Mutating a nanobody against an MCM AAA-lid domain-containing protein

The target is an MCM AAA-lid domain-containing protein from Tetrapoda, possibly a single domain of it.

Target sequence: MSATARKRKEELAQALKKLIQSKGKTPALKYQQLFEDLRAQSDSAITKDMFDEALHALADEDYLTVTGKTVRLL

Starting nanobody, numbered sequentially along the chain: QVQLQESGGGLVQAGGSLRLSCAASGRTRIIYSMGWFRQAPGKEREFVAAIDWDGSSTKYVDSVKGRFTISRDNSKNTVYLEMNSLKPEDTAVYYCGAAGIGAWDSITPSSIFYWGQGTQVTVSS

In silico complex, binder last:
């Protein structure tokens, strides 16, 4: 993976984290709603693959879990 | 990181049956949709079957419908592929893969986050 691609993945994961934090103390979040919200705030096209990669990054940090279409903060 | 290990492959005569297993290990915060893919010599890796995260929905390539059954046991972190009425054209290395949630609509090799090492299935005529 190139240095540019790694940086873009990190930036998207950080953007997703900030988006989730902006929702306050919501215990469970919907996958599709998060995807649409992230896409709406970005000037670039955000694909489901890119979104899934961002979710993976946050899950690897133990920030959240994903079961089906439900995202829960840890 | 998740590790996937396939088992259950082997040599079987046409008309026979095999059951493949795919055991997942390692730390995971995501319950993945899971798929089986296969690759014959000189061909691209192709989709065979998939099962969603809770097992409530399944998909199959047309050539295996009615013969193969995918299932999962989340208490054992294991996915199965029961293969019946095997044909020589089913001969391939079979791989399991963990797919991103957004990939359920279109499961392809490019949508797989983790691959197993593969298990050989050989169907003799």
């Amino acid at each position: 993976m190139s240095a540019t691609a790694r940086k873009r993945k990190e930036e998207l994961a950080q953007a997703l984290k900030k988006l989730i934090q902006s929702k306050g103390k919501t215990p469970a979040l919907k996958y599709q709603q998060l995807f649409e919200d992230l896409r709406a705030q970005s000037d670039s096209a955000i694909t489901k693959d890119m979104f899934d990669e961002a979710l993976h990054a946050l899950a690897d940090e133990d920030y959240l879990t994903v079961t089906g279409k439900t995202v829960r903060l840890l | 990181q998740v590790q996937l290990q396939e088992s259950g492959g082997g040599l079987v005569q046409a008309g026979g049956s095999l059951r493949l297993s795919c055991a997942a290990s390692g730390r995971t915060r995501i319950i993945y949709s899971m798929g089986w893919f296969r690759q014959a010599p000189g061909k691209e890796r192709e989709f065979v079957a998939a099962i969603d995260w809770d097992g409530s929905s399944t998909k199959y390539v047309d050539s295996v419908k009615g013969r193969f059954t995918i299932s999962r046991d989340n208490s054992k972190n294991t996915v199965y592929l029961e293969m019946n009425s095997l044909k020589p054209e089913d001969t391939a290395v079979y791989y399991c893969g963990a797919a991103g949630i957004g990939a359920w609509d279109s499961i392809t090799p490019s949508s797989i986050f983790y691959w197993g090492q593969g298990t050989q299935v050989t169907v003799s005529s």

All the structures and binding effects we discuss are computed predictions, not measurements.

We begin with R27G, in the binder's CDR1, and its predicted effect is reduced engagement of the target relative to the starting design. The arginine forms a salt bridge with D62, in a target loop. Glycine removes that charge and makes the backbone more flexible. The mutant yields no reliable bound structure, so we can only infer that the lost link matters. The starting design remains the current lead.

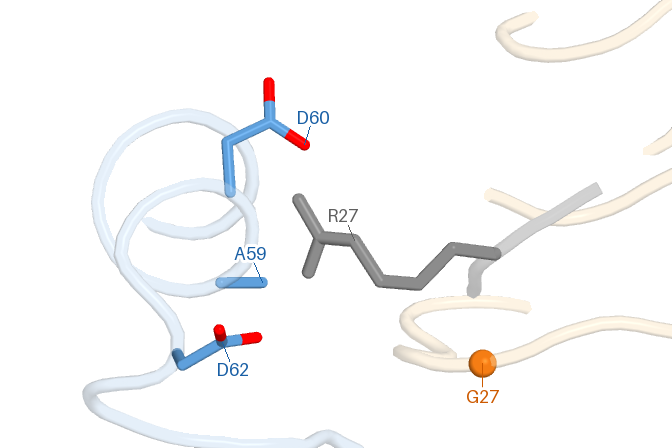
R27G beside target A59, D60 and D62, with the old side chain in gray, the new one in orange and target residues in blue. Throughout, dashed lines are the polar contacts of just the one model drawn; a bond that most other predictions lack is treated as absent in the text.

The next round is F113I, in CDR3, and with it the binder is predicted to hold the target more loosely. The phenylalanine lies against D52, E53 and H56 on a target helix. Isoleucine is also hydrophobic, but a branched chain may be a poor substitute for a flat ring here. Again the complex cannot be modelled with confidence, and we keep F113.

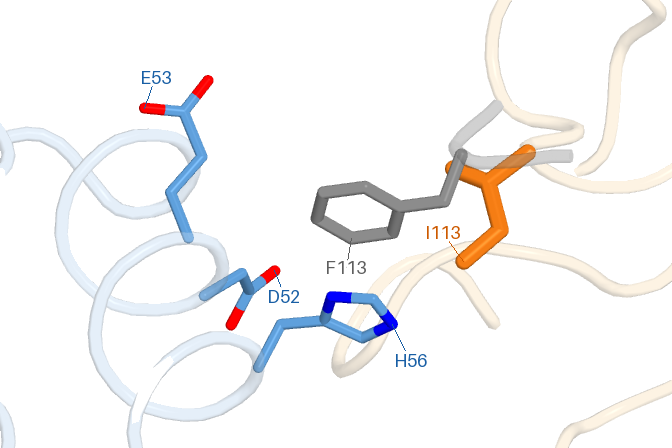
F113I with target D52, E53 and H56.

Staying in CDR3, we try I101P, which one would expect to bind more tightly than the current lead. The isoleucine rests on target Y31 and V66, with a backbone hydrogen bond to target D52. Proline keeps the Y31 and V66 contacts and packs against D52, while the backbone hydrogen bond now goes to target K69. Its ring restricts the backbone, which plausibly holds the loop in a shape suited to this surface. I101P is carried forward.

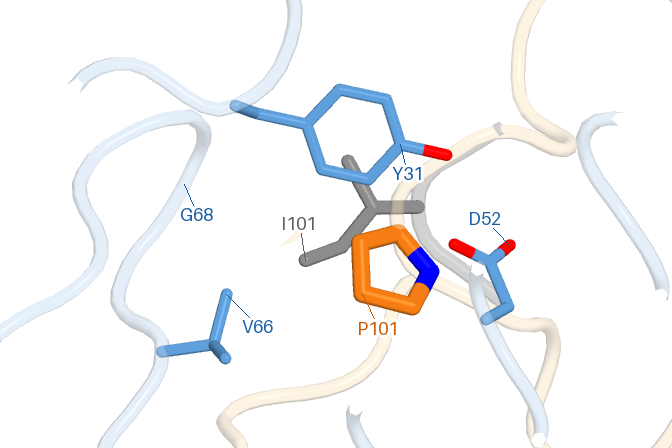
I101P with target Y31, D52, V66 and G68.

With I30S, back in CDR1, predicted recognition of the target is poorer than in the current lead. The isoleucine nestles against target H56, A59 and V66, and serine trades all that for a hydrogen bond to H56. Binder Y32 and P101 pick up contacts with the target's G68–K69 loop, but binder R29 leaves A59, I31 loses its backbone bond to V66, and Y32 loses its bond to H56. A small polar residue seems unable to anchor CDR1 here, so I30 stays.

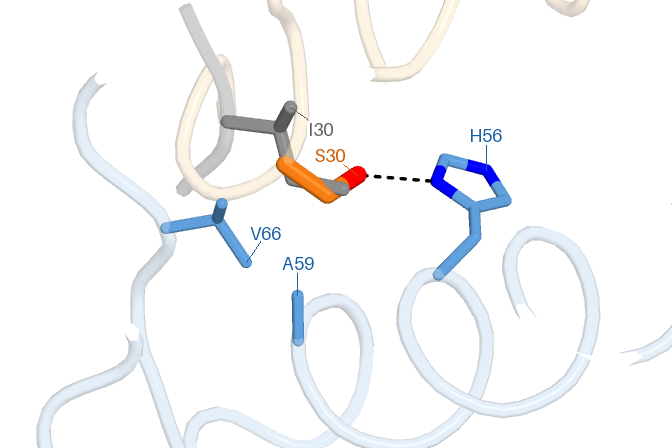
I30S with target H56, A59 and V66.

Now S111D, in CDR3, which the model says likely diminishes binding. The serine only grazes target D49. Aspartate puts a negative charge close to that negative side chain, and repulsion is the natural reading. Even a residue that contributes little can apparently become a liability, and we leave this mutation behind.

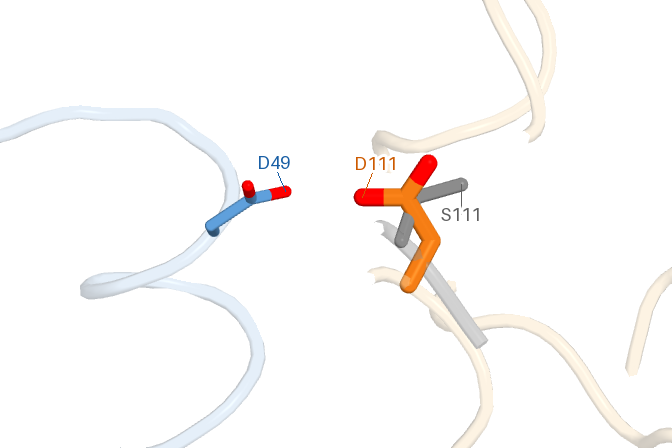
S111D with target D49.

Following D52S, predicted affinity is maintained at about the level of the current lead. This is the binder's own D52, in CDR2. Neither aspartate nor serine makes lasting contact with the target, which fits the indifference to losing the charge. The lead is unchanged.

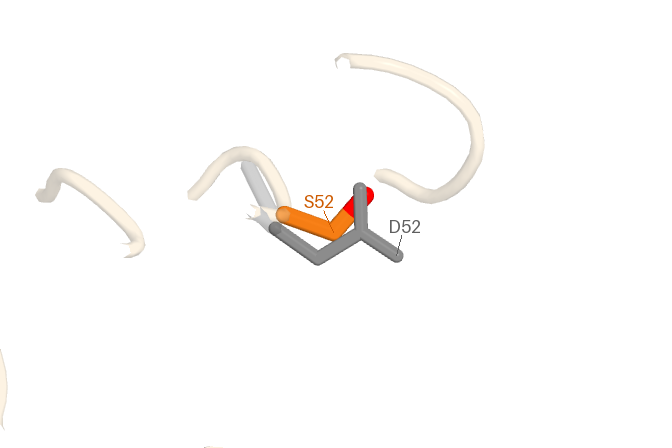
D52S in the binder, with no target residue near enough to draw.

For S33Y, in CDR1, predicted target engagement is comparable to the current lead. Neither side chain touches the target consistently, but the neighbors shift. Binder R29 gains a backbone bond to target T65, I30 swaps A59 for L55, and Y32 reaches G68. Meanwhile binder I31 and Y32 lose their hydrogen bonds to V66 and H56. Gains and losses may roughly cancel, and the mutation is not kept.

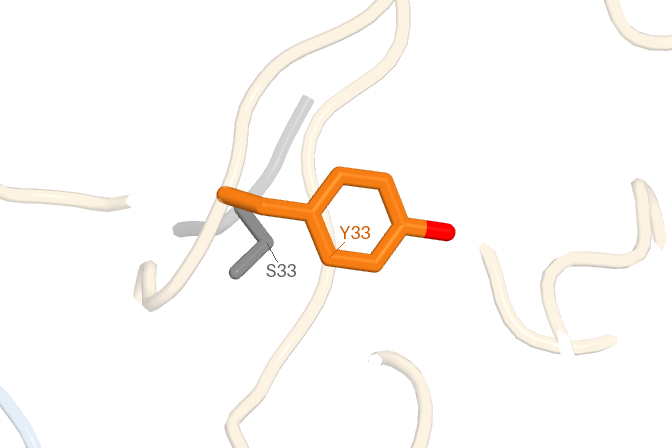
S33Y, with no target residue near enough to draw.

Once we put in P101V, the binder is expected to grip the target more loosely. Valine still touches target Y31 and V66 and packs against K69, but it lacks proline's contact with target D52 and the backbone bond to K69. Binder Y32 also stops packing on H56. Both isoleucine and valine trail proline, which suggests that its ring offers more than hydrophobic bulk. P101 stays.

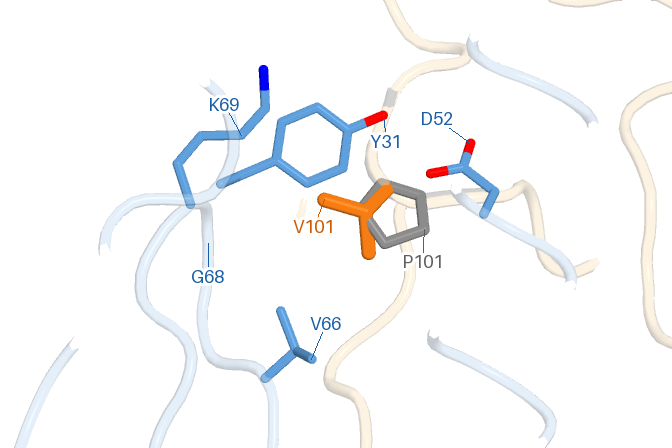
P101V with target Y31, D52, V66, G68 and K69.

Next comes Y32F, in CDR1, and we would expect tighter binding than with the current lead. The tyrosine both leans on target H56 and hydrogen-bonds to it, whereas phenylalanine keeps just the ring contact. Elsewhere, binder D105 in CDR3 gains a salt bridge with target K48. The hydroxyl appears dispensable, and the gain may come from that indirect adjustment. The current lead now carries I101P/Y32F.

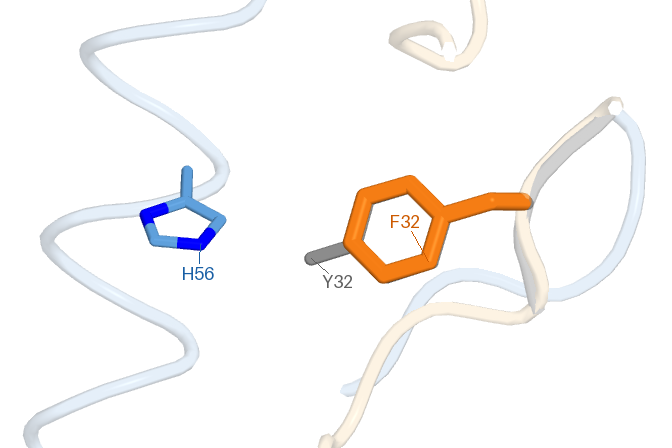
Y32F with target H56.

In the F113Y variant, modelled recognition is far poorer than in the current lead. The ring still lies on target D52, E53 and H56, and the added hydroxyl bonds to the backbone of D52 and E53. The contacts alone do not explain so large a drop. Perhaps burying a hydroxyl against a helix, whose backbone is largely hydrogen-bonded already, costs more than it returns. We keep phenylalanine, which has outperformed both replacements.

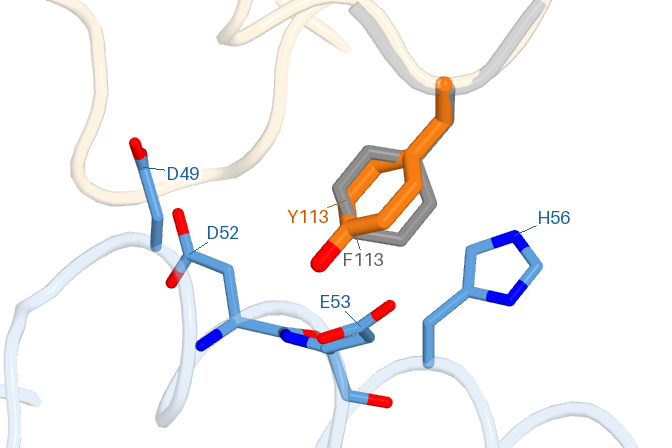
F113Y with target D49, D52, E53 and H56.

We turn to R29N, in CDR1, which according to the model likely enhances binding. The arginine stretches across target A59, T65 and L74, forms a salt bridge with D62, and pairs backbone to backbone with V66. Asparagine gives up L74 and exchanges the salt bridge for a hydrogen bond to D62. It keeps the other contacts and adds a bond to the backbone of A59. A short amide may fit more precisely, with less flexibility to lose on binding. The current lead becomes I101P/Y32F/R29N.

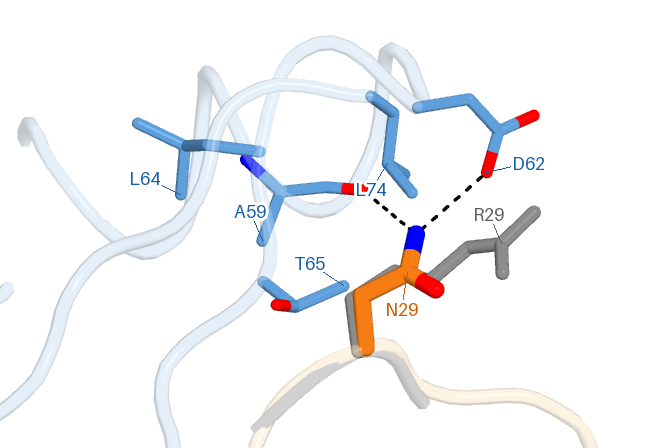
R29N with target A59, D62, L64, T65 and L74.

After G102D, in CDR3, computed affinity falls sharply against the current lead. The glycine's backbone hydrogen-bonds to target D52. The mutant gives no trustworthy bound arrangement, so the cause is uncertain. Aspartate would bring bulk and negative charge near an acidic residue, and might disfavor a backbone shape that glycine allows. G102 stays.

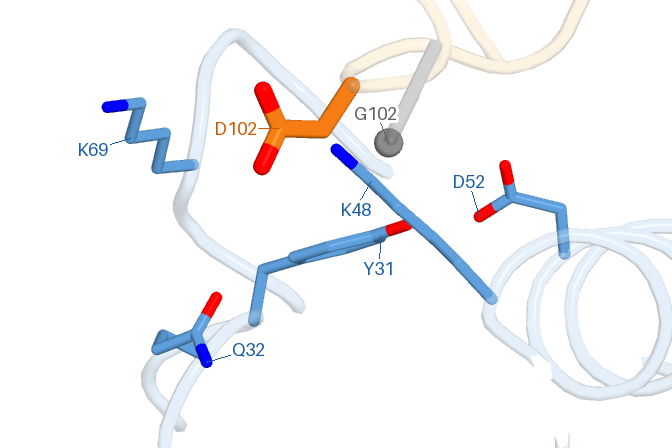
G102D with target Y31, Q32, K48, D52 and K69.

With R27H, the predicted engagement of the target is about level with the current lead. Histidine replaces the salt bridge to target D62 with a hydrogen bond. Set beside the glycine result, this suggests that a polar link to D62 is useful but need not be charged. The lead retains arginine.

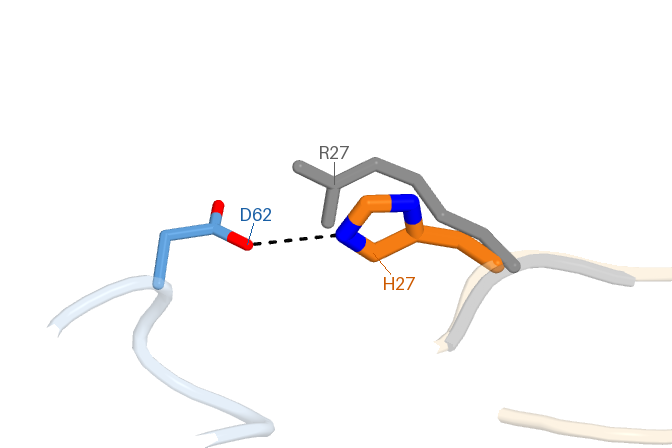
R27H with target D62.

Put in S111R, and the binder is predicted to hold the target much as before. Where serine merely brushes target D49, arginine packs against it and forms a salt bridge. At the edge of the interface, the cost of displacing water and ordering a long side chain may offset the attraction. So a like charge is penalized here, yet an opposite charge brings no clear reward. We keep serine.

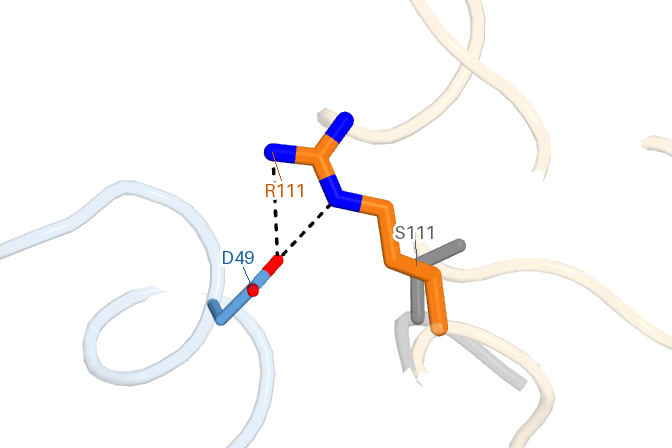
S111R with target D49.

One would expect I31V, in CDR1, to bind about as tightly as the current lead. The isoleucine pairs its backbone with target V66 and touches T67 on the same strand. The shorter valine loses T67 but preserves the pairing, so the backbone seems to be the main contribution. The lead keeps I31.

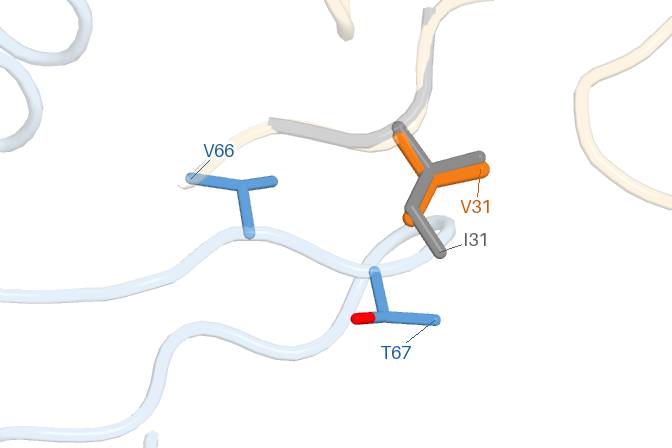
I31V with target V66 and T67.

For I30L, predicted recognition is much poorer than in the current lead. Leucine keeps target H56 and A59 but contacts D60 in place of V66. Binder R27 gains bonds to D60 and F32 reaches V66, while N29 loses its packing on A59 and T65 and its backbone pairing with V66. Leucine is the same size as isoleucine, so the different branching probably shifts CDR1 out of position. As with serine, losing the V66 contact goes with a disturbed loop, and I30 stays.

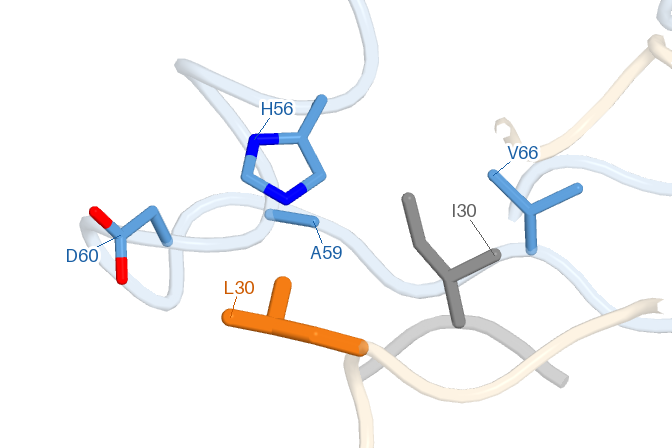
I30L with target H56, A59, D60 and V66.

Then we have Y114F, in CDR3, which the model indicates likely weakens binding. In the current lead, this tyrosine packs against target H56 and hydrogen-bonds to it. Phenylalanine keeps only the packing, while binder I31 loses target T67 and F32 loses H56. Unlike the hydroxyl at binder position 32, this one appears to help organize the interface, and we retain it.

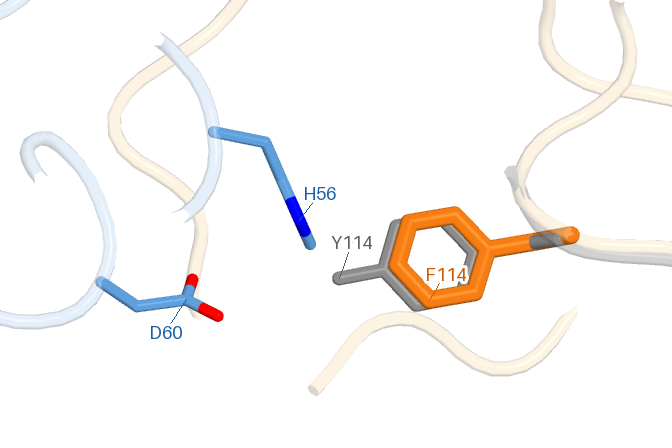
Y114F with target H56 and D60.

The best design overall is therefore R29N/Y32F/I101P. It is predicted to bind far better than the starting nanobody, and its interface is modelled with confidence.

Its sequence: QVQLQESGGGLVQAGGSLRLSCAASGRTNIIFSMGWFRQAPGKEREFVAAIDWDGSSTKYVDSVKGRFTISRDNSKNTVYLEMNSLKPEDTAVYYCGAAGPGAWDSITPSSIFYWGQGTQVTVSS

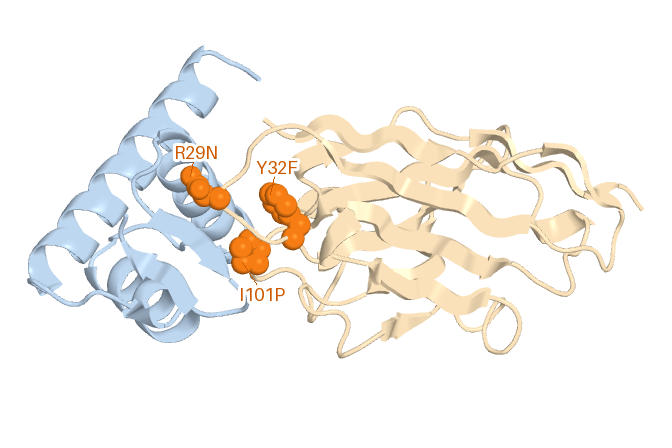
The whole final complex, with the target in pale blue, the binder in pale orange and the side chains that differ from the start as orange spheres.

So what does this target want? The predictions favor a binder that covers the helix around H56 and pairs its backbone with the strand at V66. In CDR1, that means a polar partner for target D62 at position 27, a compact asparagine at 29, isoleucine at 30 and phenylalanine at 32, while 31 accepts isoleucine or valine. In CDR3, they favor proline at 101, glycine at 102, phenylalanine at 113 and tyrosine at 114. Binder Q1, W53 and D105 also contact the target, at D60, T67–G68 and K48 respectively, though none was mutated.

The predictions disfavor acidic residues at binder positions 102 and 111, which face target aspartates, and glycine at 27. They also warn against seemingly conservative swaps at 30, 113 and 114, where a shifted branch or a single hydroxyl is costly. On this surface, an extra hydrogen bond or salt bridge is no guarantee of a predicted gain, and the shape of the side chain often seems to count for more.